# Side-chain replacements in a minibinder against a TlpA family reductase

This site on a TlpA family protein disulfide reductase from Comamonadaceae mixes nonpolar side chains with charged groups and exposed loop backbone. The chemical problem is to cover the greasy parts without stranding polar groups away from water. All structures and binding outcomes here were predicted from modelled complexes, not measured.

Target: MPPNRRRCLQLLAGALGGTWGSHALAREATASPPAQVVGRLAPWPARQATPALKALALDGHSRSLPDFAGAPLILNFWATYCAPCRLEMPQFNQLLVRHQARGLRVLAVNHGEMPARVLQFLQTVPFHGDVLLDRSQTQLPAWGGMALPTSFVIDAQGRARFWHMGEIDWLGADVQAALQTVLQG

Starting binder, 66 residues: QYYKPFYEFEKALKKNPRAAKKFEELQQKGLFPEEVFREFGEFLRKNPEAASPELRRAFEEYMKRQ

Modelled complex:
């Protein structure tokens, strides 16, 4: 009744290609390995002060960076039309669960879209962090961002510690190691 | 708009392992974002074999929008 996962799943279910024994000799086939490590968080420039953030929450109240002080924060700039931005949202939900005890927050700042469009999008795409609106598109450039997605990791004292522009694997070992330095490790 | 030119650049970058490694190294140096792109452009100029025509075009299109 209980499946023998190691035998049934690995050898028989996945290897039943209908060919006689040929797979034993092709074990080390040199399919080109993925050559690159997908992005790492970059250190925030030592000579750069942490920029201010000011944007409206979905309820219309203004928020700023001090409103999130006292806990580590991921600041993410995104848009509904940005495919890699959408792919990050499940990862952020997982980070929020994983680091709940450390008080991790994820603040997703929408770059330039109407509130109704953002609300409609969020009805179909689960995101458990906080959402702000930057309709004037001024906050991303103020943080030095030049692409979507762009993210910043901010410590509990409100200091920018890391950043990344473009796609990144938020669940990857290198990113988690950097996050641990901000999560008090 | 920031999304499309950078998305095309990033997609092309992933097809060019040496260039992708260099771009990642530059990001780790604690530079301002525009310094990263400026140094990357210099790398591409000095190393014509590191980037496909596709990557060079995508990078030029991205930088033109800046």
């Amino acid at each position: 009744m209980p499946p023998n996962r190691r035998r049934c799943l690995q050898l028989l279910a996945g290897a039943l290609g209908g060919t006689w024994g040929s797979h034993a000799l092709a074990r080390e086939a040199t399919a080109s390995p993925p050559a690159q490590v997908v992005g790492r968080l970059a250190p925030w420039p030592a000579r750069q002060a942490t920029p201010a953030l000011k944007a409206l929450a979905l309820d219309g109240h203004s928020r700023s960076l001090p409103d999130f002080a006292g806990a580590p924060l991921i600041l993410n700039f995104w848009a509904t039309y940005c495919a890699p931005c959408r792919l990050e949202m499940p990862q952020f939900n997982q980070l929020l669960v994983r680091h709940q005890a450390r008080g991790l927050r994820v603040l997703a700042v929408n770059h330039g879209e109407m509130p109704a469009r953002v609300l409609q999008f969020l009805q179909t795409v689960p995101f458990h962090g906080d959402v702000l609106l930057d309709r004037s598109q001024t906050q991303l450039p103020a943080w030095g961002g030049m692409a979507l997605p762009t993210s910043f990791v901010i410590d509990a004292q409100g200091r920018a510690r890391f950043w990344h522009m473009g796609e990144i694997d938020w669940l990857g070992a290198d990113v988690q190691a950097a996050l641990q330095t901000v999560l008090q490790g | 708009q920031y999304y499309k030119p950078f998305y095309e650049f990033e997609k092309a970058l992933k097809k060019n392992p040496r260039a992708a490694k260099k771009f990642e190294e530059l990001q780790q140096k604690g530079l301002f974002p525009e310094e990263v792109f400026r140094e990357f452009g210099e790398f591409l100029r000095k190393n014509p074999e590191a980037a496909s025509p596709e990557l060079r075009r995508a990078f030029e299109e991205y930088m033109k929008r800046q």

Each design was compared with its parent, the best design up to that point.

## Design 1: Gly30→Ile and Phe32→Asp

In a binder loop, Gly30 grazed target Pro43 and Pro45, while Phe32 lay against Pro45, Arg47 and Gln48. Together, the replacements strongly disfavored predicted binding. No reliable pose emerged, so contacts could not explain the loss.

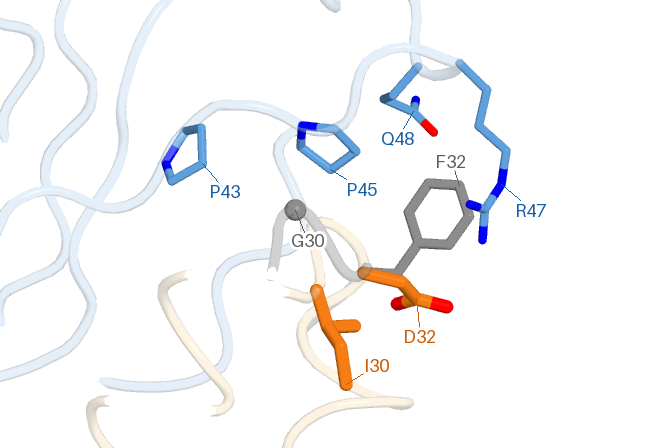
Gly30→Ile and Phe32→Asp laid onto the parent's pose, with old side chains gray, new ones orange, and target Pro43, Pro45, Arg47 and Gln48 blue. Only one of the repeated predictions is pictured each time, with dashes for its possible hydrogen bonds; a bond that most other predictions lack is treated as absent in the text.

## Design 2: Tyr3→Asp

Tyr3, in the binder's first helix, rested on target Tyr81, Cys82, Pro84 and Leu148. The predicted consequence of aspartate was weakened binding. Asp3 only brushed Tyr81 and Leu148, and binder Gln1 and Tyr2 also lost contacts. A short, charged side chain probably suited this largely nonpolar patch poorly.

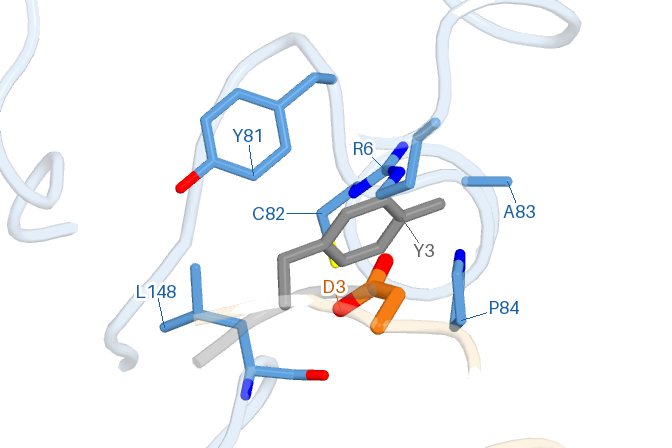
Tyr3→Asp beside target Tyr81, Cys82, Pro84 and Leu148.

## Design 3: Gln28→Gly and Phe32→Asp

Gln28, in the binder's second helix, hydrogen-bonded to the backbone of target Arg40 and Leu41, while Phe32 covered target Pro45, Arg47 and Gln48. The computed verdict on the pair was much worse binding. The pose was too uncertain to interpret, and the starting binder remained the parent.

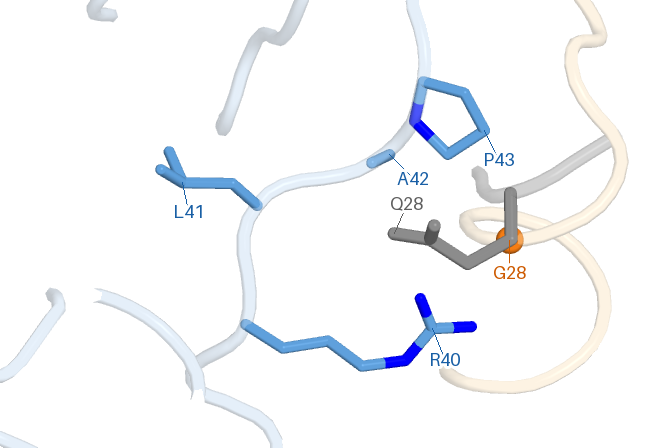
Gln28→Gly beside target Arg40, Leu41, Ala42 and Pro43.

## Design 4: Glu34→Pro

Glu34, near the start of the binder's third helix, scarcely reached target Met146. Predicted binding was greatly enhanced by proline, and this design became the parent.

Binder Pro34 settled against target Gly144 and Met146, and Phe32 gained contact with target Trp143, although two hydrogen bonds to the target's Arg40 backbone disappeared. Proline's rigid ring probably steadied the helix's first turn while supplying a nonpolar surface.

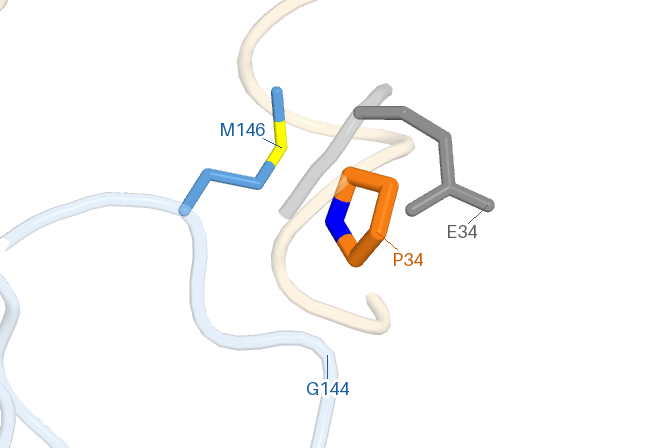
Glu34→Pro beside target Gly144 and Met146.

## Design 5: Gln1→Glu

The binder's first residue leaned on target Tyr81. Introducing glutamate roughly conserved predicted affinity, and the parent was kept. Glu1 made the same contact, suggesting that this chain end tolerated a negative charge.

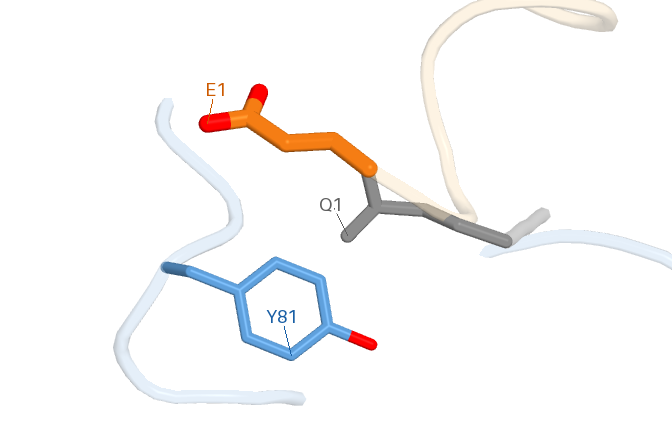
Gln1→Glu beside target Tyr81, with the parent laid onto the new pose.

## Design 6: Gln28→Gly

In the parent, Gln28 touched target Arg40 and hydrogen-bonded to the Leu41 backbone. Glycine pushed predicted binding sharply downward. Both interactions vanished, leaving a glancing contact with target Pro43. The missing side chain probably cost an anchor, and glycine may also have loosened the helix.

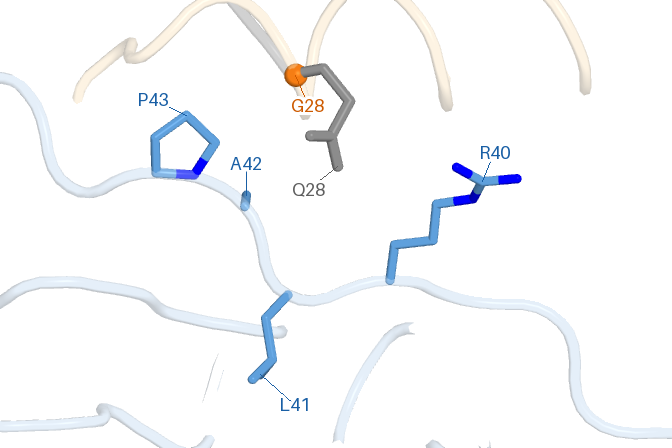
Gln28→Gly near target Arg40, Leu41 and Pro43.

## Design 7: Leu13→Ser

Leu13, in the binder's first helix, had no persistent contact with the target. Serine there strongly disfavored modelled binding. It made no steady contact either, while binder Pro34 lost touch with target Met146. Direct contacts explained little, but leucine may have supported the binder's own fold.

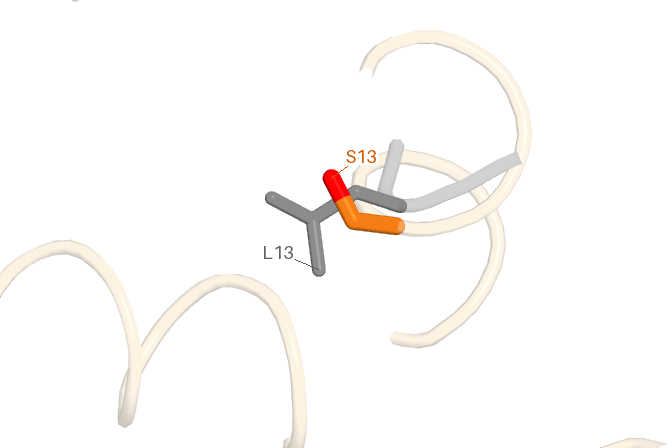
Leu13→Ser, with the parent laid onto the new pose and no target residue near enough to draw.

## Design 8: Phe32→Tyr

Binder Phe32 now sat among target Trp44, Pro45, Gln48, Trp143 and Gly144. The expected consequence of tyrosine was essentially preserved binding, so the parent stayed. Tyr32 kept all those partners except Trp143, and its hydroxyl apparently added little.

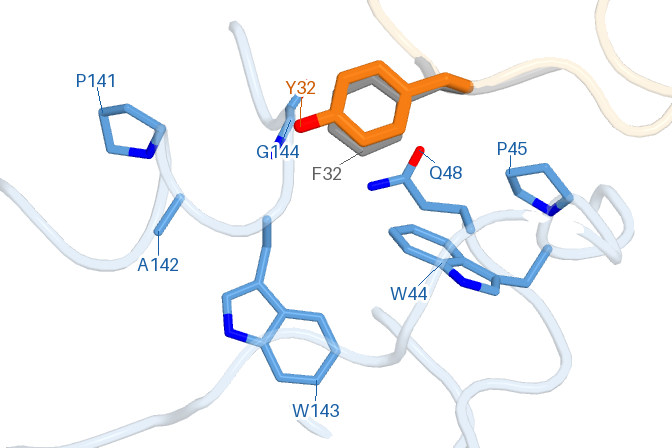
Phe32→Tyr among target Trp44, Pro45, Gln48, Trp143 and Gly144.

## Design 9: Lys14→Arg and Pro34→Glu

Lys14, in the binder's first helix, skimmed the target's Pro34 and Ala35. The binder's own Pro34 rested on target Gly144 and Met146. The predicted verdict on the two replacements was far worse binding.

Arg14 formed a salt bridge with target Glu167, but Glu34 hardly met Met146, and binder Phe32 lost target Trp143 and Gly144. Given design 4, removing the proline was the likelier cause.

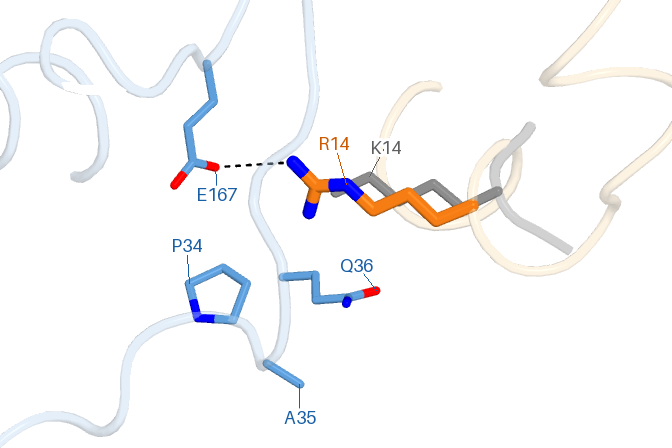
Lys14→Arg near target Pro34, Ala35, Gln36 and Glu167.

## Design 10: Lys14→Arg and Tyr62→Phe

Binder Lys14 again started in light contact with target Pro34 and Ala35. Tyr62, in the binder's fourth helix, lay on target Met146 and hydrogen-bonded to its backbone. Computed binding was enhanced by the pair, and both were carried forward.

Phe62 stayed against Met146 without the hydrogen bond, Arg14 merely grazed target Val37, and binder Tyr2 and Tyr3 gained contact with target Leu148. A plain aromatic ring may have suited the methionine, but neither replacement was tested alone.

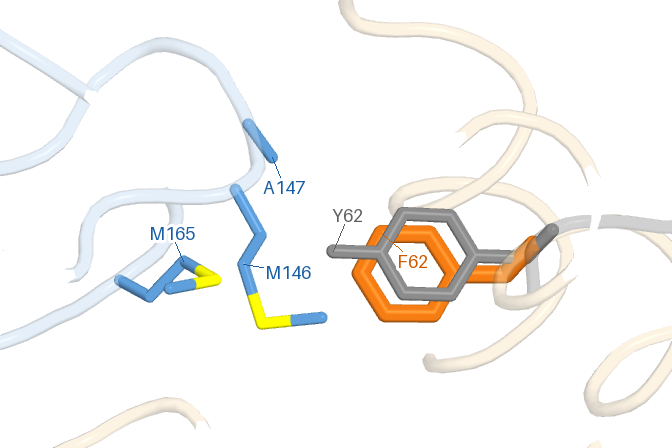
Tyr62→Phe beside target Met146, Ala147 and Met165.

## Design 11: Gln27→Arg

Gln27, in the binder's second helix, made only marginal contact with target Ala42 and Pro43. Introducing arginine improved predicted affinity and gave a new parent. Arg27 lay against target Ala42 and hydrogen-bonded to His164 and the Arg40 backbone. Its length and multiple donors probably let it bridge groups that glutamine could not.

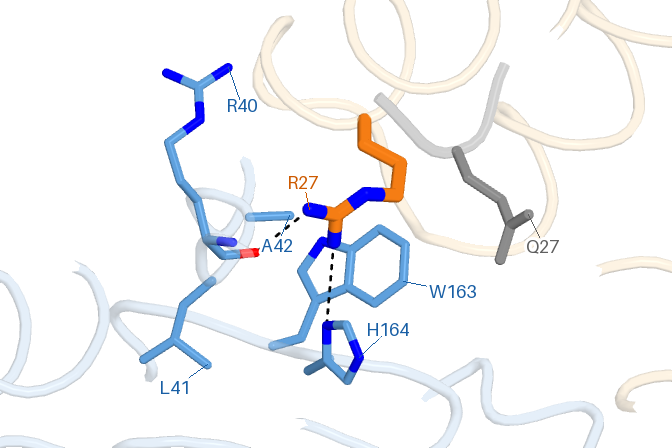
Gln27→Arg near target Arg40, Ala42 and His164.

## Design 12: Phe6→Pro and Pro33→Ile

Phe6, in the binder's first helix, covered target Ala147, Met165 and Gly166. Pro33, opening its third helix, met target Trp44, Gly144 and Trp163. The two replacements pushed predicted binding downward.

Pro6 kept the same partners, and Ile33 traded Trp44 for target Phe152. Despite gains elsewhere, binder Tyr3 lost target Pro84 and binder Pro34 lost Met146. Proline might have distorted the first helix, but this pair alone could not assign blame.

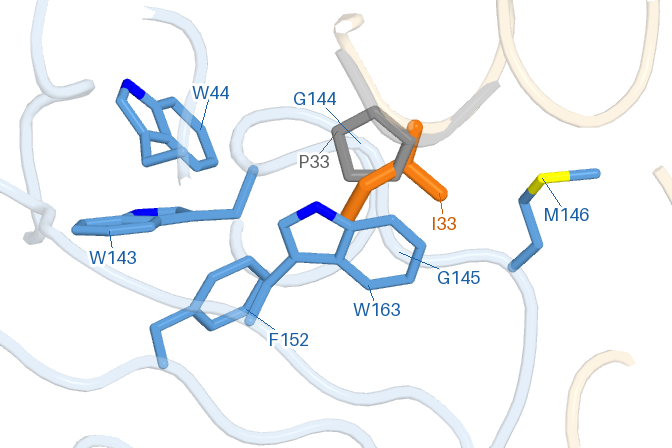
Pro33→Ile among target Trp44, Gly144, Phe152 and Trp163.

## Design 13: Tyr3→Met

Binder Tyr3 spanned target Tyr81, Cys82, Pro84 and Leu148. Methionine had a roughly neutral influence on predicted binding and was not retained. Only the Leu148 contact survived. Read with design 2, this suggested that uncharged bulk mattered more than the ring itself.

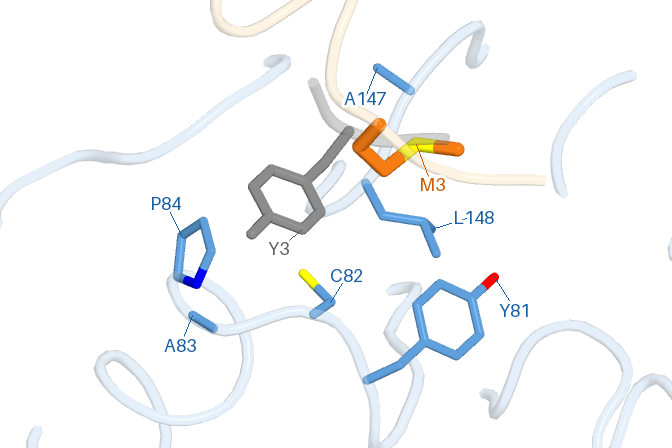
Tyr3→Met beside target Tyr81, Cys82, Pro84 and Leu148.

## Design 14: Pro33→Ile

Binder Pro33, against target Trp44, Gly144 and Trp163, was now replaced alone. The computed consequence was about the same binding, leaving the parent unchanged. Ile33 met target Gly144, Phe152 and Trp163, apparently an equivalent nonpolar fit. This pointed to Phe6→Pro as the probable liability in design 12.

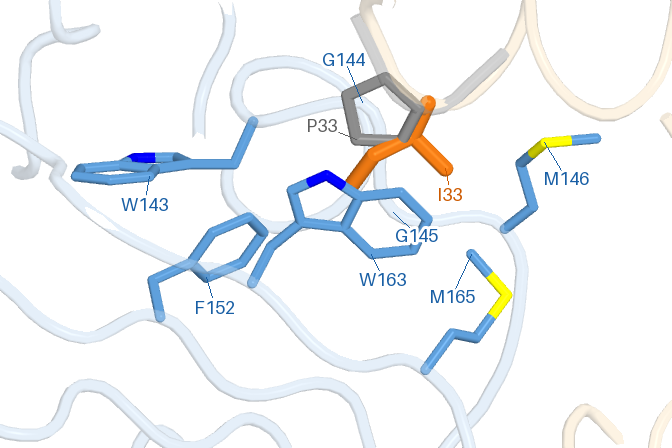
Pro33→Ile near target Gly144, Phe152 and Trp163.

## Design 15: Phe32→Asp and Phe37→Tyr

Binder Phe32 touched target Trp44, Gln48, Trp143 and Gly144, while Phe37, in the binder's third helix, lay across target Met146 and Met165. The predicted verdict was steady binding, and neither replacement was kept.

The pose shifted. Asp32 touched target Trp44 and Pro45 and hydrogen-bonded to Gln48, while Tyr37 retained both methionines. Aspartate was thus tolerated in this setting, so the losses in designs 1 and 3 may have come from the accompanying replacements or the different parent.

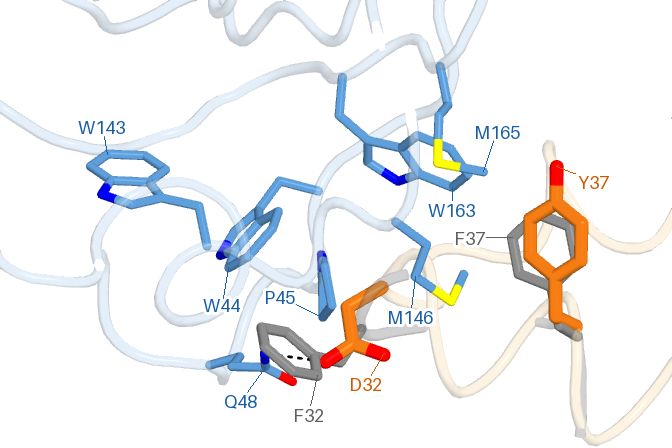
Phe32→Asp and Phe37→Tyr with target Trp44, Pro45, Gln48, Met146 and Met165.

## The resulting binder

Design 11 was the best overall, with predicted binding far better than that of the start. It carried Lys14→Arg, Gln27→Arg, Glu34→Pro and Tyr62→Phe, and its interface was modelled with confidence.

Final binder: QYYKPFYEFEKALRKNPRAAKKFEELRQKGLFPPEVFREFGEFLRKNPEAASPELRRAFEEFMKRQ

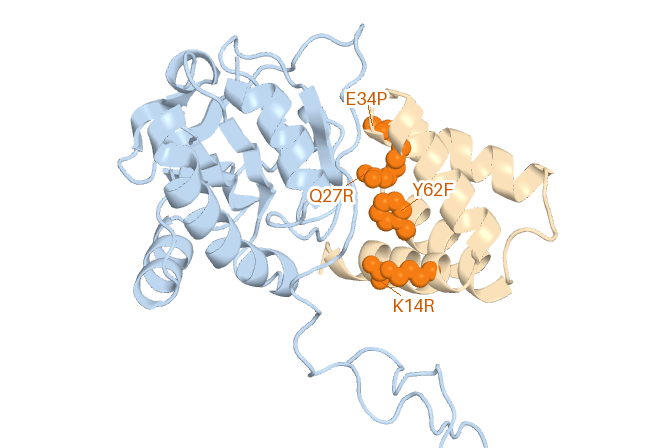
The final complex, with the target pale blue, the binder pale orange and the replaced side chains as orange spheres.

## What this target wants from a binder

The predictions favored nonpolar cover over target Gly144, Met146, Trp163 and Met165, supplied mainly by binder Phe6, Pro33, Pro34, Val36, Phe37 and Phe62. Proline was strongly preferred to glutamate at binder position 34, whereas position 33 accepted proline or isoleucine. Position 3 did best with a large, uncharged side chain facing target Leu148.

Beside this surface, they favored long hydrogen-bond donors, binder Arg27 and Gln28, reaching the backbone of target Arg40 and Leu41, with binder Glu24 forming a salt bridge to Arg40. Binder positions 1 and 32 allowed some variation, and the gain with Arg14 and Phe62 was seen only as a pair.

The changes to avoid in the binder, according to the models, were aspartate at 3, glycine at 28, glutamate at 34 and probably proline at 6, along with serine at 13, even though that position made no steady contact with the target.